A minibinder against nicotinamide-nucleotide amidohydrolase PncC

The starting design was an 82-residue minibinder that laid its second and third helices against PncC from Microbulbifer. All structures and outcomes described here were computed, and none was tested experimentally.

Target sequence: MVDHGEITMLAQKLGEELGKRHWFATSAESCTGGAIAAAITTISGASNWFDGSIVSYADRIKHSVLGVDVKDLKQFGAVSEPVARQMACGVLAMMDANLSVAVSGIAGPNGGTEEKPVGTVWIAWAHAEGQEPVQIDARCFHFQGDRATVQAQAVVEAIKGMLAILDDHPV

Starting design: MEDKIEAYEEAIERLEVLQKLLEDSEPEVAAKIERYIERGREDLKALKETGVVDEGVVMLRVPFRLLALTYLGEEALEALEQ

This is the structural model for those sequences.
């Protein structure tokens, strides 16, 4: 069971670290349904480091808003490394941010397959500063628990990954 | 690999056309587009030198579509994507 106090603490830490660097963060959310943005906006002063997020629940929105390649959606499915990486890049560009996280997964109770069982969640992070090439990382998680528990774990890992990137970019 | 190089080249070309269309009417937007083009050229150079495939072309496509739609409208966006 994920502690909601933990999510708030992570979001508060995220805001502090972004503020030190004058960075903006954003998110592209599918299975988390906007829960990352919700966690961020509980923090007073979030508008100083957060402008918005995209909830790209349907594949059509992943394509039309975030620029995800239709061929990749067909070939690999929405819950896949290429799609998560593209979602992270697309929302980074859309929001003109420094740091993004994208989440695409199967929170359940239905929608799983043998290859991608319920609890399979791809998370990708992208960051860019100045004229440097975009840097993208992605990781596949296999979370346990019911739908709400899978979603909450995805939120925790998404924020932790953003913090890890900030740790690699000291002030 | 060759498909990714072509994707970058197309995205850069589209931004170059958009930049030229907006340079007189929206000079600050055109300057922003120039920065996207420069980043895209650096990404393409890195791709050609290292062969590492990334998804960075989205960093060019999304702002192209957003800015073309915002400043020129849907009909112009469709024409530019031909």
């Amino acid at each position: 069971m994920v502690d909601h106090g933990e999510i708030t603490m992570l979001a508060q830490k995220l805001g502090e670290e972004l503020g030190k660097r004058h960075w903006f963060a954003t998110s592209a959310e599918s299975c988390t349904g906007g829960a990352i943005a919700a966690a961020i906006t509980t923090i007073s002063g979030a508008s100083n480091w957060f402008d918005g997020s995209i909830v790209s629940y349907a594949d059509r929105i992943k394509h039309s808003v975030l620029g995800v390649d239709v061929k990749d959606l067909k070939q690999f499915g929405a819950v896949s490394e290429p799609v998560a990486r593209q979602m992270a890049c697309g929302v980074l560009a859309m929001m003109d941010a420094n740091l993004s996280v994208a989440v695409s997964g199967i929170a359940g109770p239905n929608g799983g397959t043998e290859e991608k069982p319920v609890g399979t969640v791809w998370i990708a992070w992208a960051h860019a500063e100045g004229q440097e090439p975009v840097q993208i990382d992605a990781r596949c998680f296999h979370f346990q628990g019911d739908r709400a528990t899978v979603q909450a774990q995805a939120v925790v890992e998404a924020i932790k990954g953003m913090l890890a990137i900030l740790d690699d970019h000291p002030v | 690999m060759e498909d990714k190089i072509e994707a970058y080249e197309e995205a850069i070309e589209r931004l170059e056309v958009l930049q030229k269309l907006l340079e007189d009417s929206e000079p600050e937007v055109a300057a922003k587009i120039e920065r996207y083009i420069e980043r895209g050229r650096e990404d393409l150079k890195a791709l050609k030198e290292t062969g590492v495939v990334d998804e960075g072309v989205v960093m060019l496509r999304v702002p192209f579509r957003l800015l073309a739609l915002t400043y020129l409208g849907e009909e112009a966006l469709e024409a530019l994507e031909q």

On binder helix 3, V58, M59 and V62 covered a largely nonpolar patch formed by target L66, Q86, C89, L92, A93, M94 and V134. In the preceding loop, binder E55 lay against target R85 and hydrogen-bonded to Q86, near the like charge of target D72. On helix 2, K32 formed a salt bridge with target D96, R39 hydrogen-bonded to the backbone of target G130, and D43 rested on target P133.

Each mutant was made from, and compared with, the best design so far, called the template. Residues belong to the binder unless identified as the target's.

1. Binding was modelled for E42R, which neither helped nor hurt. E42, on helix 2, had no consistent partner, whereas arginine lay against target Q131 and hydrogen-bonded to its backbone. The added contact brought no evident advantage, and the starting design remained the template.

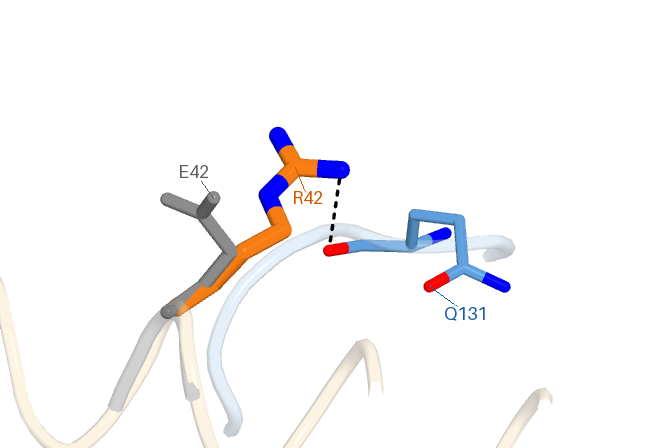
E42R beside target Q131, with the old side chain in gray, the new one in orange and the target's residues in blue. In every panel, a dashed line is a polar contact in that particular model; the text goes by what most predictions agree on, which may be fewer bonds.

2. The interface after E55L/L66I was predicted to be far less stable. Leucine could not supply the hydrogen bond from E55 to target Q86, while binder L66, on helix 3, had only grazed target M94. No reliable pose emerged, so the loss could not be assigned to either change.

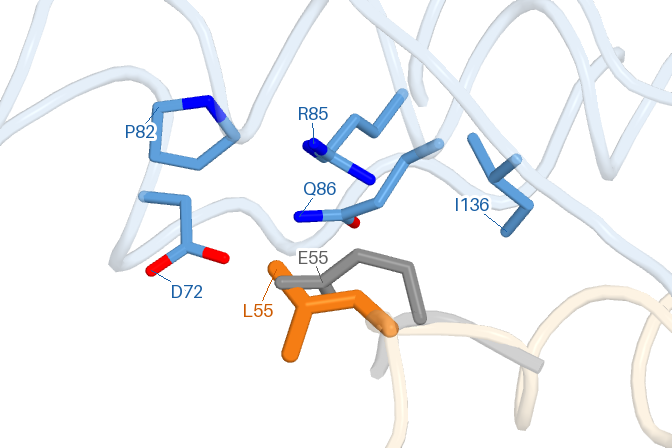
E55L with target D72, P82, R85, Q86 and I136.

3. With R39S, predicted binding worsened. Arginine had reached from helix 2 to the backbone of target G130, and serine made no lasting contact, probably because it was too short to span the gap.

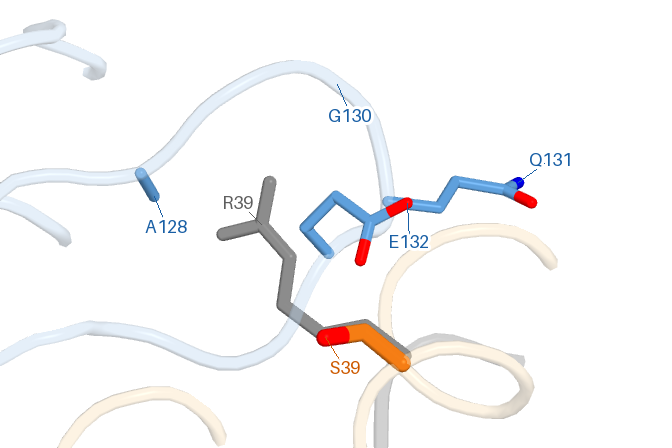
R39S and target loop residues A128, G130, Q131 and E132.

4. The R35L/G56W mutant, modelled with the target, was seemingly a weaker binder. On helix 2, position 35 went from brushing target Q131 to making a backbone hydrogen bond with it. On helix 3, tryptophan only grazed target I136, and neighbouring E55 lost its hydrogen bond to target Q86. The bulky ring may have disturbed that loop, though neither change was tried alone.

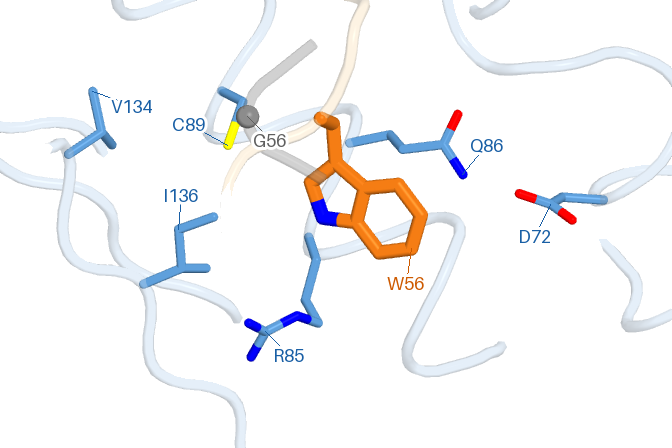
G56W among target R85, Q86, C89, V134 and I136.

5. For binding to the target, E55Q was predicted to be detrimental. Glutamine removed the charge near target D72, but left target R85 and Q86 to lie against target V134 and bond to its backbone. The attraction of glutamate to target R85 may have outweighed the nearby repulsion.

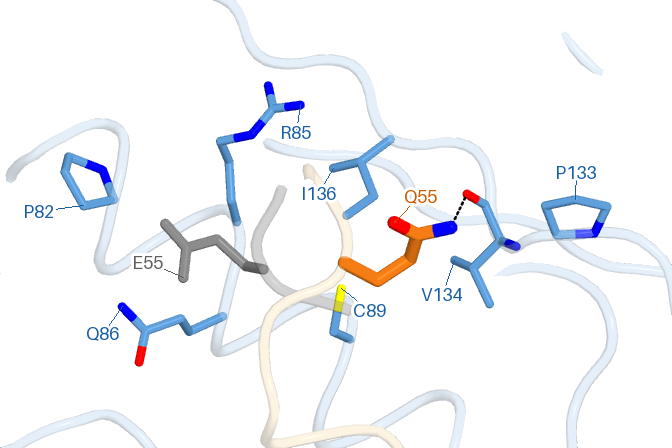
E55Q with target R85, Q86, V134 and their neighbours.

6. The V62I mutant showed much poorer computed binding. Valine on helix 3 had nestled among target L66, A93 and M94, and with isoleucine the binder could not be placed with confidence. So large an effect from one extra methylene group suggested a tight fit.

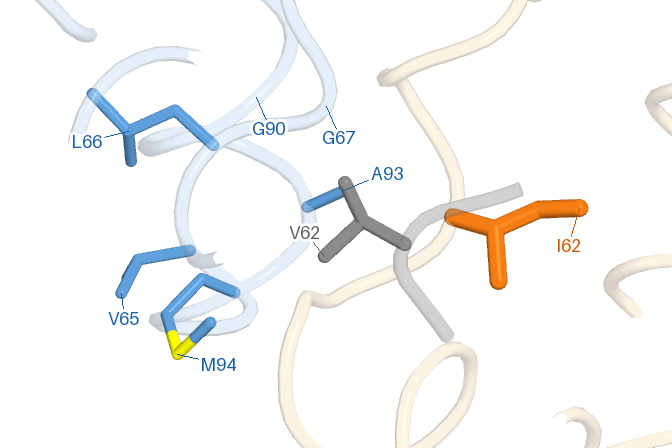
V62I laid onto the earlier design's pose, among target L66, G90, A93 and M94.

7. Binding was modelled for R39H/E55H, which hurt it severely. No dependable complex was obtained. Histidine is mostly uncharged and plausibly replaced neither the reach of R39 to target G130 nor the acid of E55 beside target R85 and Q86.

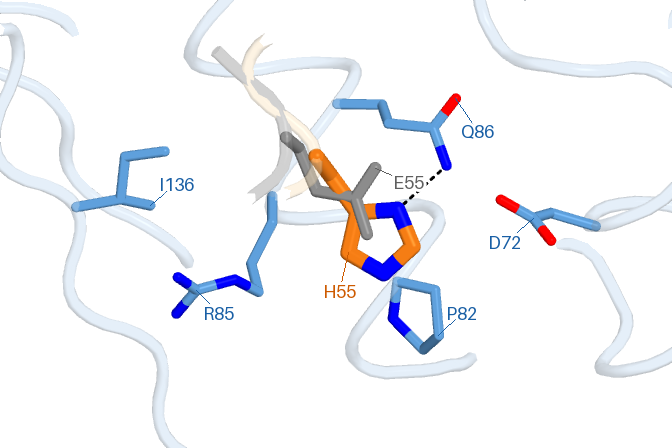
E55H with target D72, P82, R85, Q86 and I136.

8. After E38D/V62L, the modelled interface was far less stable, with no well-defined pose. E38, on helix 2, had only skimmed target Q131, whereas V62 had sat in the nonpolar patch. The V62I result made leucine the likelier cause, without excluding a cost from E38D.

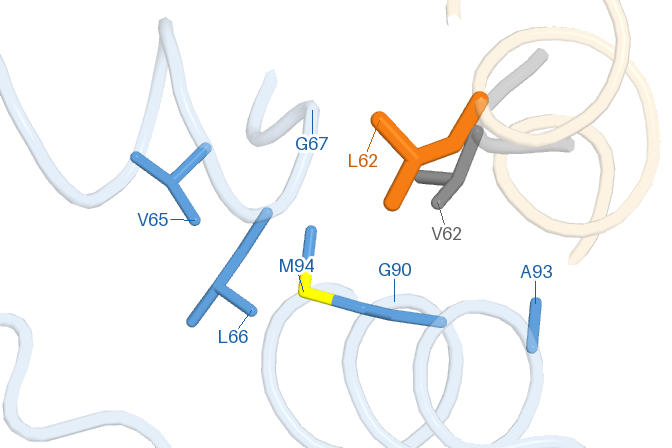
V62L among target L66, G90, A93 and M94.

9. With P63A, predicted binding improved, and this mutant became the template. Both proline and alanine made only marginal contact with target A93. Elsewhere, E38 settled against target Q131 and R39 against target A128 and Q131, while M59 left target L92. Proline lacks the amide hydrogen used in helical bonding, so replacing it may have regularised helix 3 and reseated the binder.

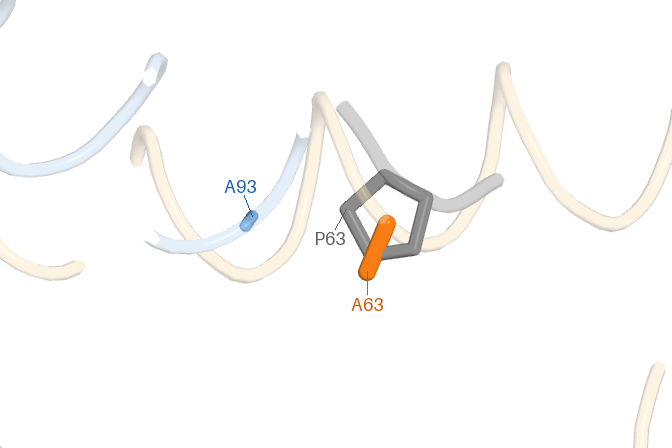
P63A beside target A93.

10. The D43S mutant, modelled with the target, was seemingly a stronger binder and was carried forward with P63A. In this background, aspartate and serine alike only brushed target P133 and V134. The gains lay further along helix 2, where K32 closed against target D96 and Y36 against target A93. A small, neutral residue perhaps let the helix sit better.

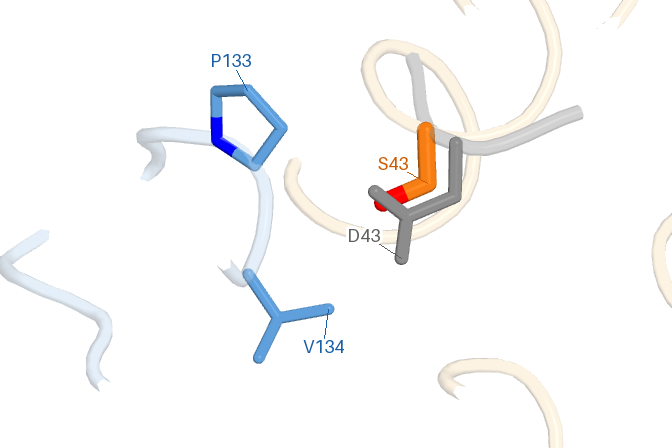
D43S beside target P133 and V134.

11. For predicted binding, Y36H/V62L was highly detrimental. Tyrosine had touched target A93 and hydrogen-bonded to target D96, and histidine did neither. Leucine kept valine's contacts with target G90 and M94 but lost target L66 and A93. A new salt bridge from K4 to target D72 suggested that the binder had shifted.

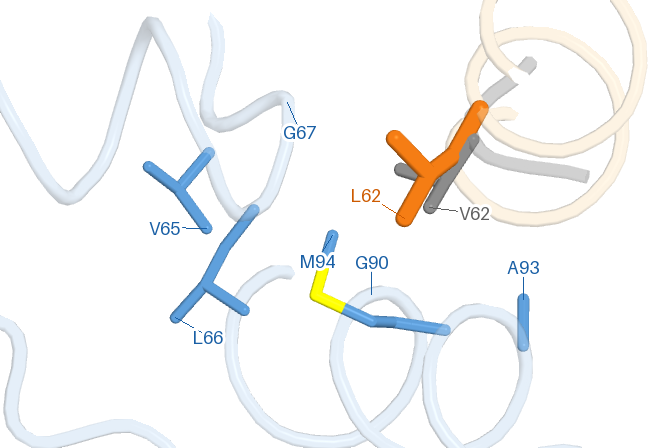
V62L with target V65, L66, G67, G90, A93 and M94.

12. The Y36K/S43L mutant showed much poorer modelled binding. Neither new side chain engaged the target, so the tyrosine contacts vanished, and K32 also lost its salt bridge with target D96. K4 instead paired with target D69 and D72, and R61 bonded to the backbone of target G67. These contacts probably reflected a displaced binder.

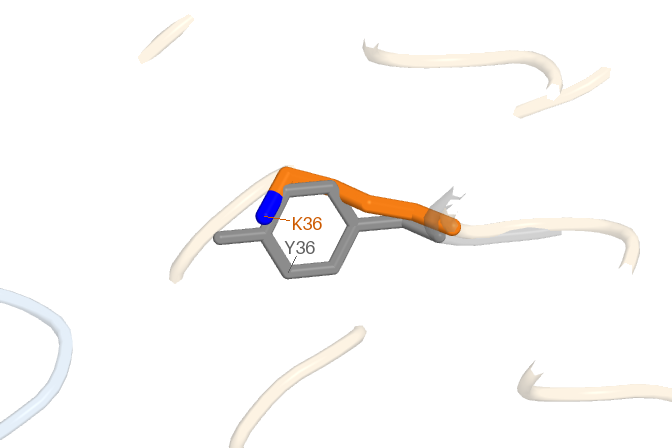
Y36K, with the old binder laid onto the new pose and no target residue near enough to draw.

13. Binding was computed for E55L/G56M, which hurt it greatly. Leucine spread across target R85, Q86, C89 and I136 but gave up the glutamate's hydrogen bond, and methionine found no steady partner. On helix 2, Y36 lost its hold on target A93 and D96. Wider nonpolar contact apparently did not compensate.

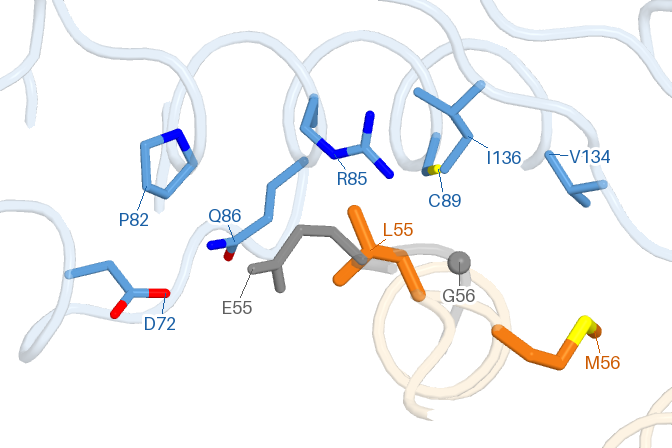
E55L/G56M with target R85, Q86, C89, V134 and I136.

14. The interface after E42R/L66K was predicted to be more stable, and both changes joined the template. R42 kept the glutamate's contact with target P133, hydrogen-bonded to target Q131 and formed a salt bridge with target E132, a residue that R39 now engaged too. K66 lay against target M94, as leucine had, and added hydrogen bonds to the backbone of target A93 and M94, where the end of a helix offers free carbonyls. E42R alone had been neutral in the starting design, so the gain could have come from L66K, the pair, or arginine in its new background.

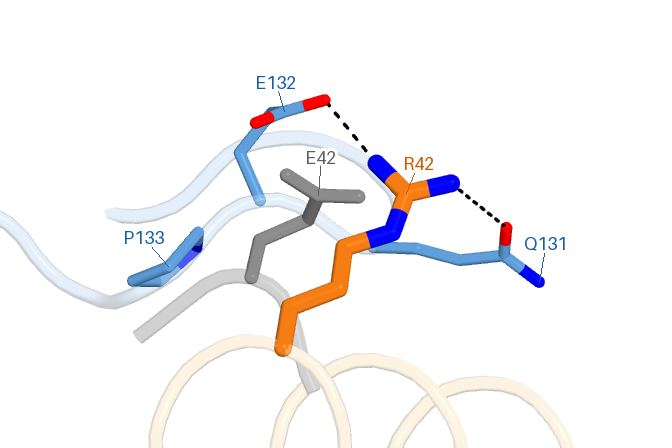
E42R with target Q131, E132 and P133.

15. With Y36F/S43D, predicted binding worsened. In this template, Y36 lightly touched target A93 and D96, and S43 lightly touched target P133. Neither replacement kept those contacts, and E38 and R39 lost packing against the target's Q131 loop. Restoring aspartate undid an earlier gain, so the cost of removing the tyrosine hydroxyl remained uncertain.

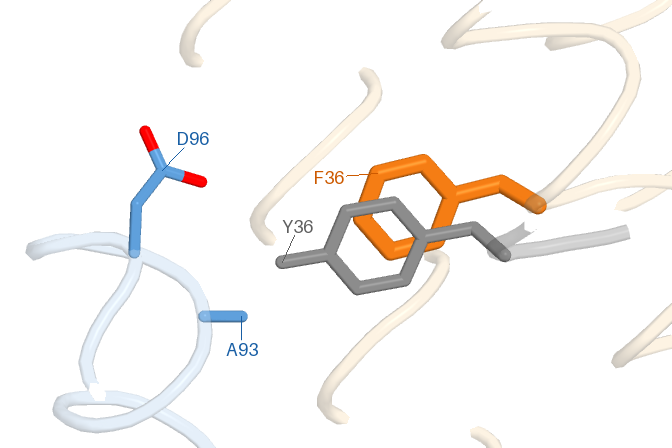
Y36F beside target A93 and D96.

16. The R42D/E55M mutant, modelled with the target, appeared to be a far weaker binder. Aspartate lost all of the arginine's contacts and may have been repelled by target E132. Methionine lay across target R85, Q86, C89 and I136, but could not keep the salt bridge that E55 now made with target R85. Either loss could have contributed.

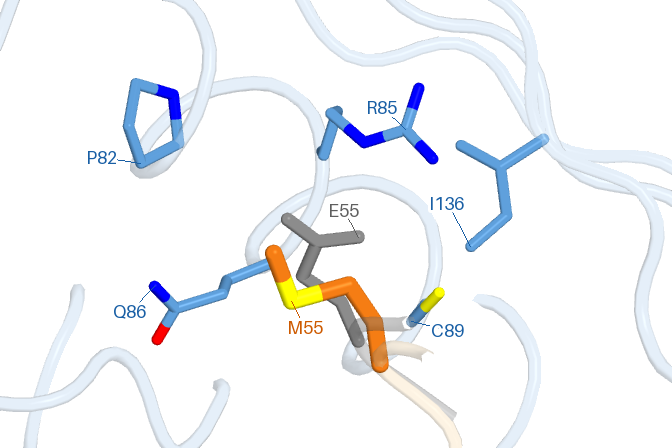
E55M with target P82, R85, Q86, C89 and I136.

17. For predicted binding, R35N/V58L was neutral, and the template stood. Asparagine added a hydrogen bond to target Q131 and contact with target G130, while leucine met the same target residues as valine: G67, Q86 and C89. R39 and R42 lost hydrogen bonds to the target loop, which may have offset any gain.

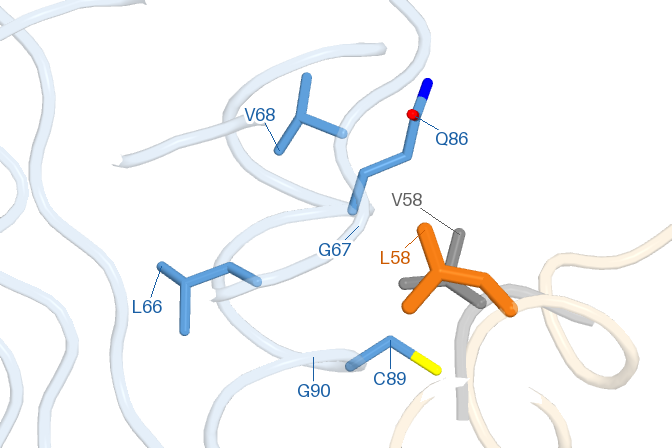
V58L among target G67, Q86, C89 and G90.

The best design was mutant 14, which carried E42R/D43S/P63A/L66K. It was predicted to bind far better than the starting design, with a confidently modelled interface.

Final design: MEDKIEAYEEAIERLEVLQKLLEDSEPEVAAKIERYIERGRRSLKALKETGVVDEGVVMLRVAFRKLALTYLGEEALEALEQ

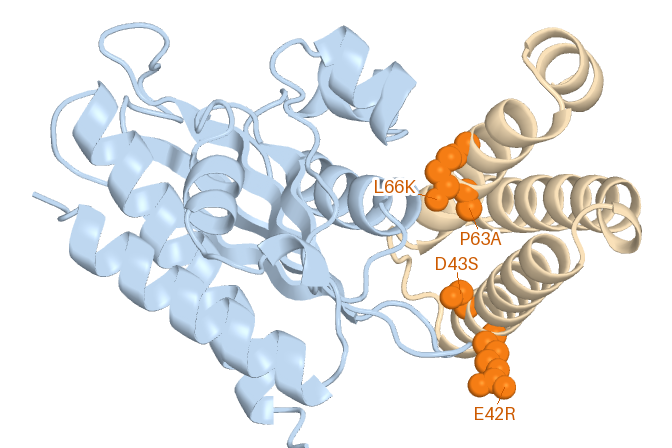
The whole final complex, with the target pale blue, the binder pale orange and the side chains of E42R/D43S/P63A/L66K as orange spheres.

The predictions favored a nonpolar core of V58, M59 and V62 against target L66 and the target helix from Q86 to M94. Leucine was tolerated at 58 alongside R35N, but every mutant that enlarged V62 fared far worse. Around that core, they favored long, charged side chains: K32 at target D96, R39 and R42 along the target loop from G130 to P133, E55 at target R85, and K66 at the backbone of target A93 and M94. Serine at 43 and alanine in place of proline at 63 each helped despite little direct contact.

The predictions argued against shortening R39 or replacing E55, even where a hydrophobic substitute touched more of the target. They also favored keeping Y36 and avoiding aspartate at 42, although that evidence came only from paired changes.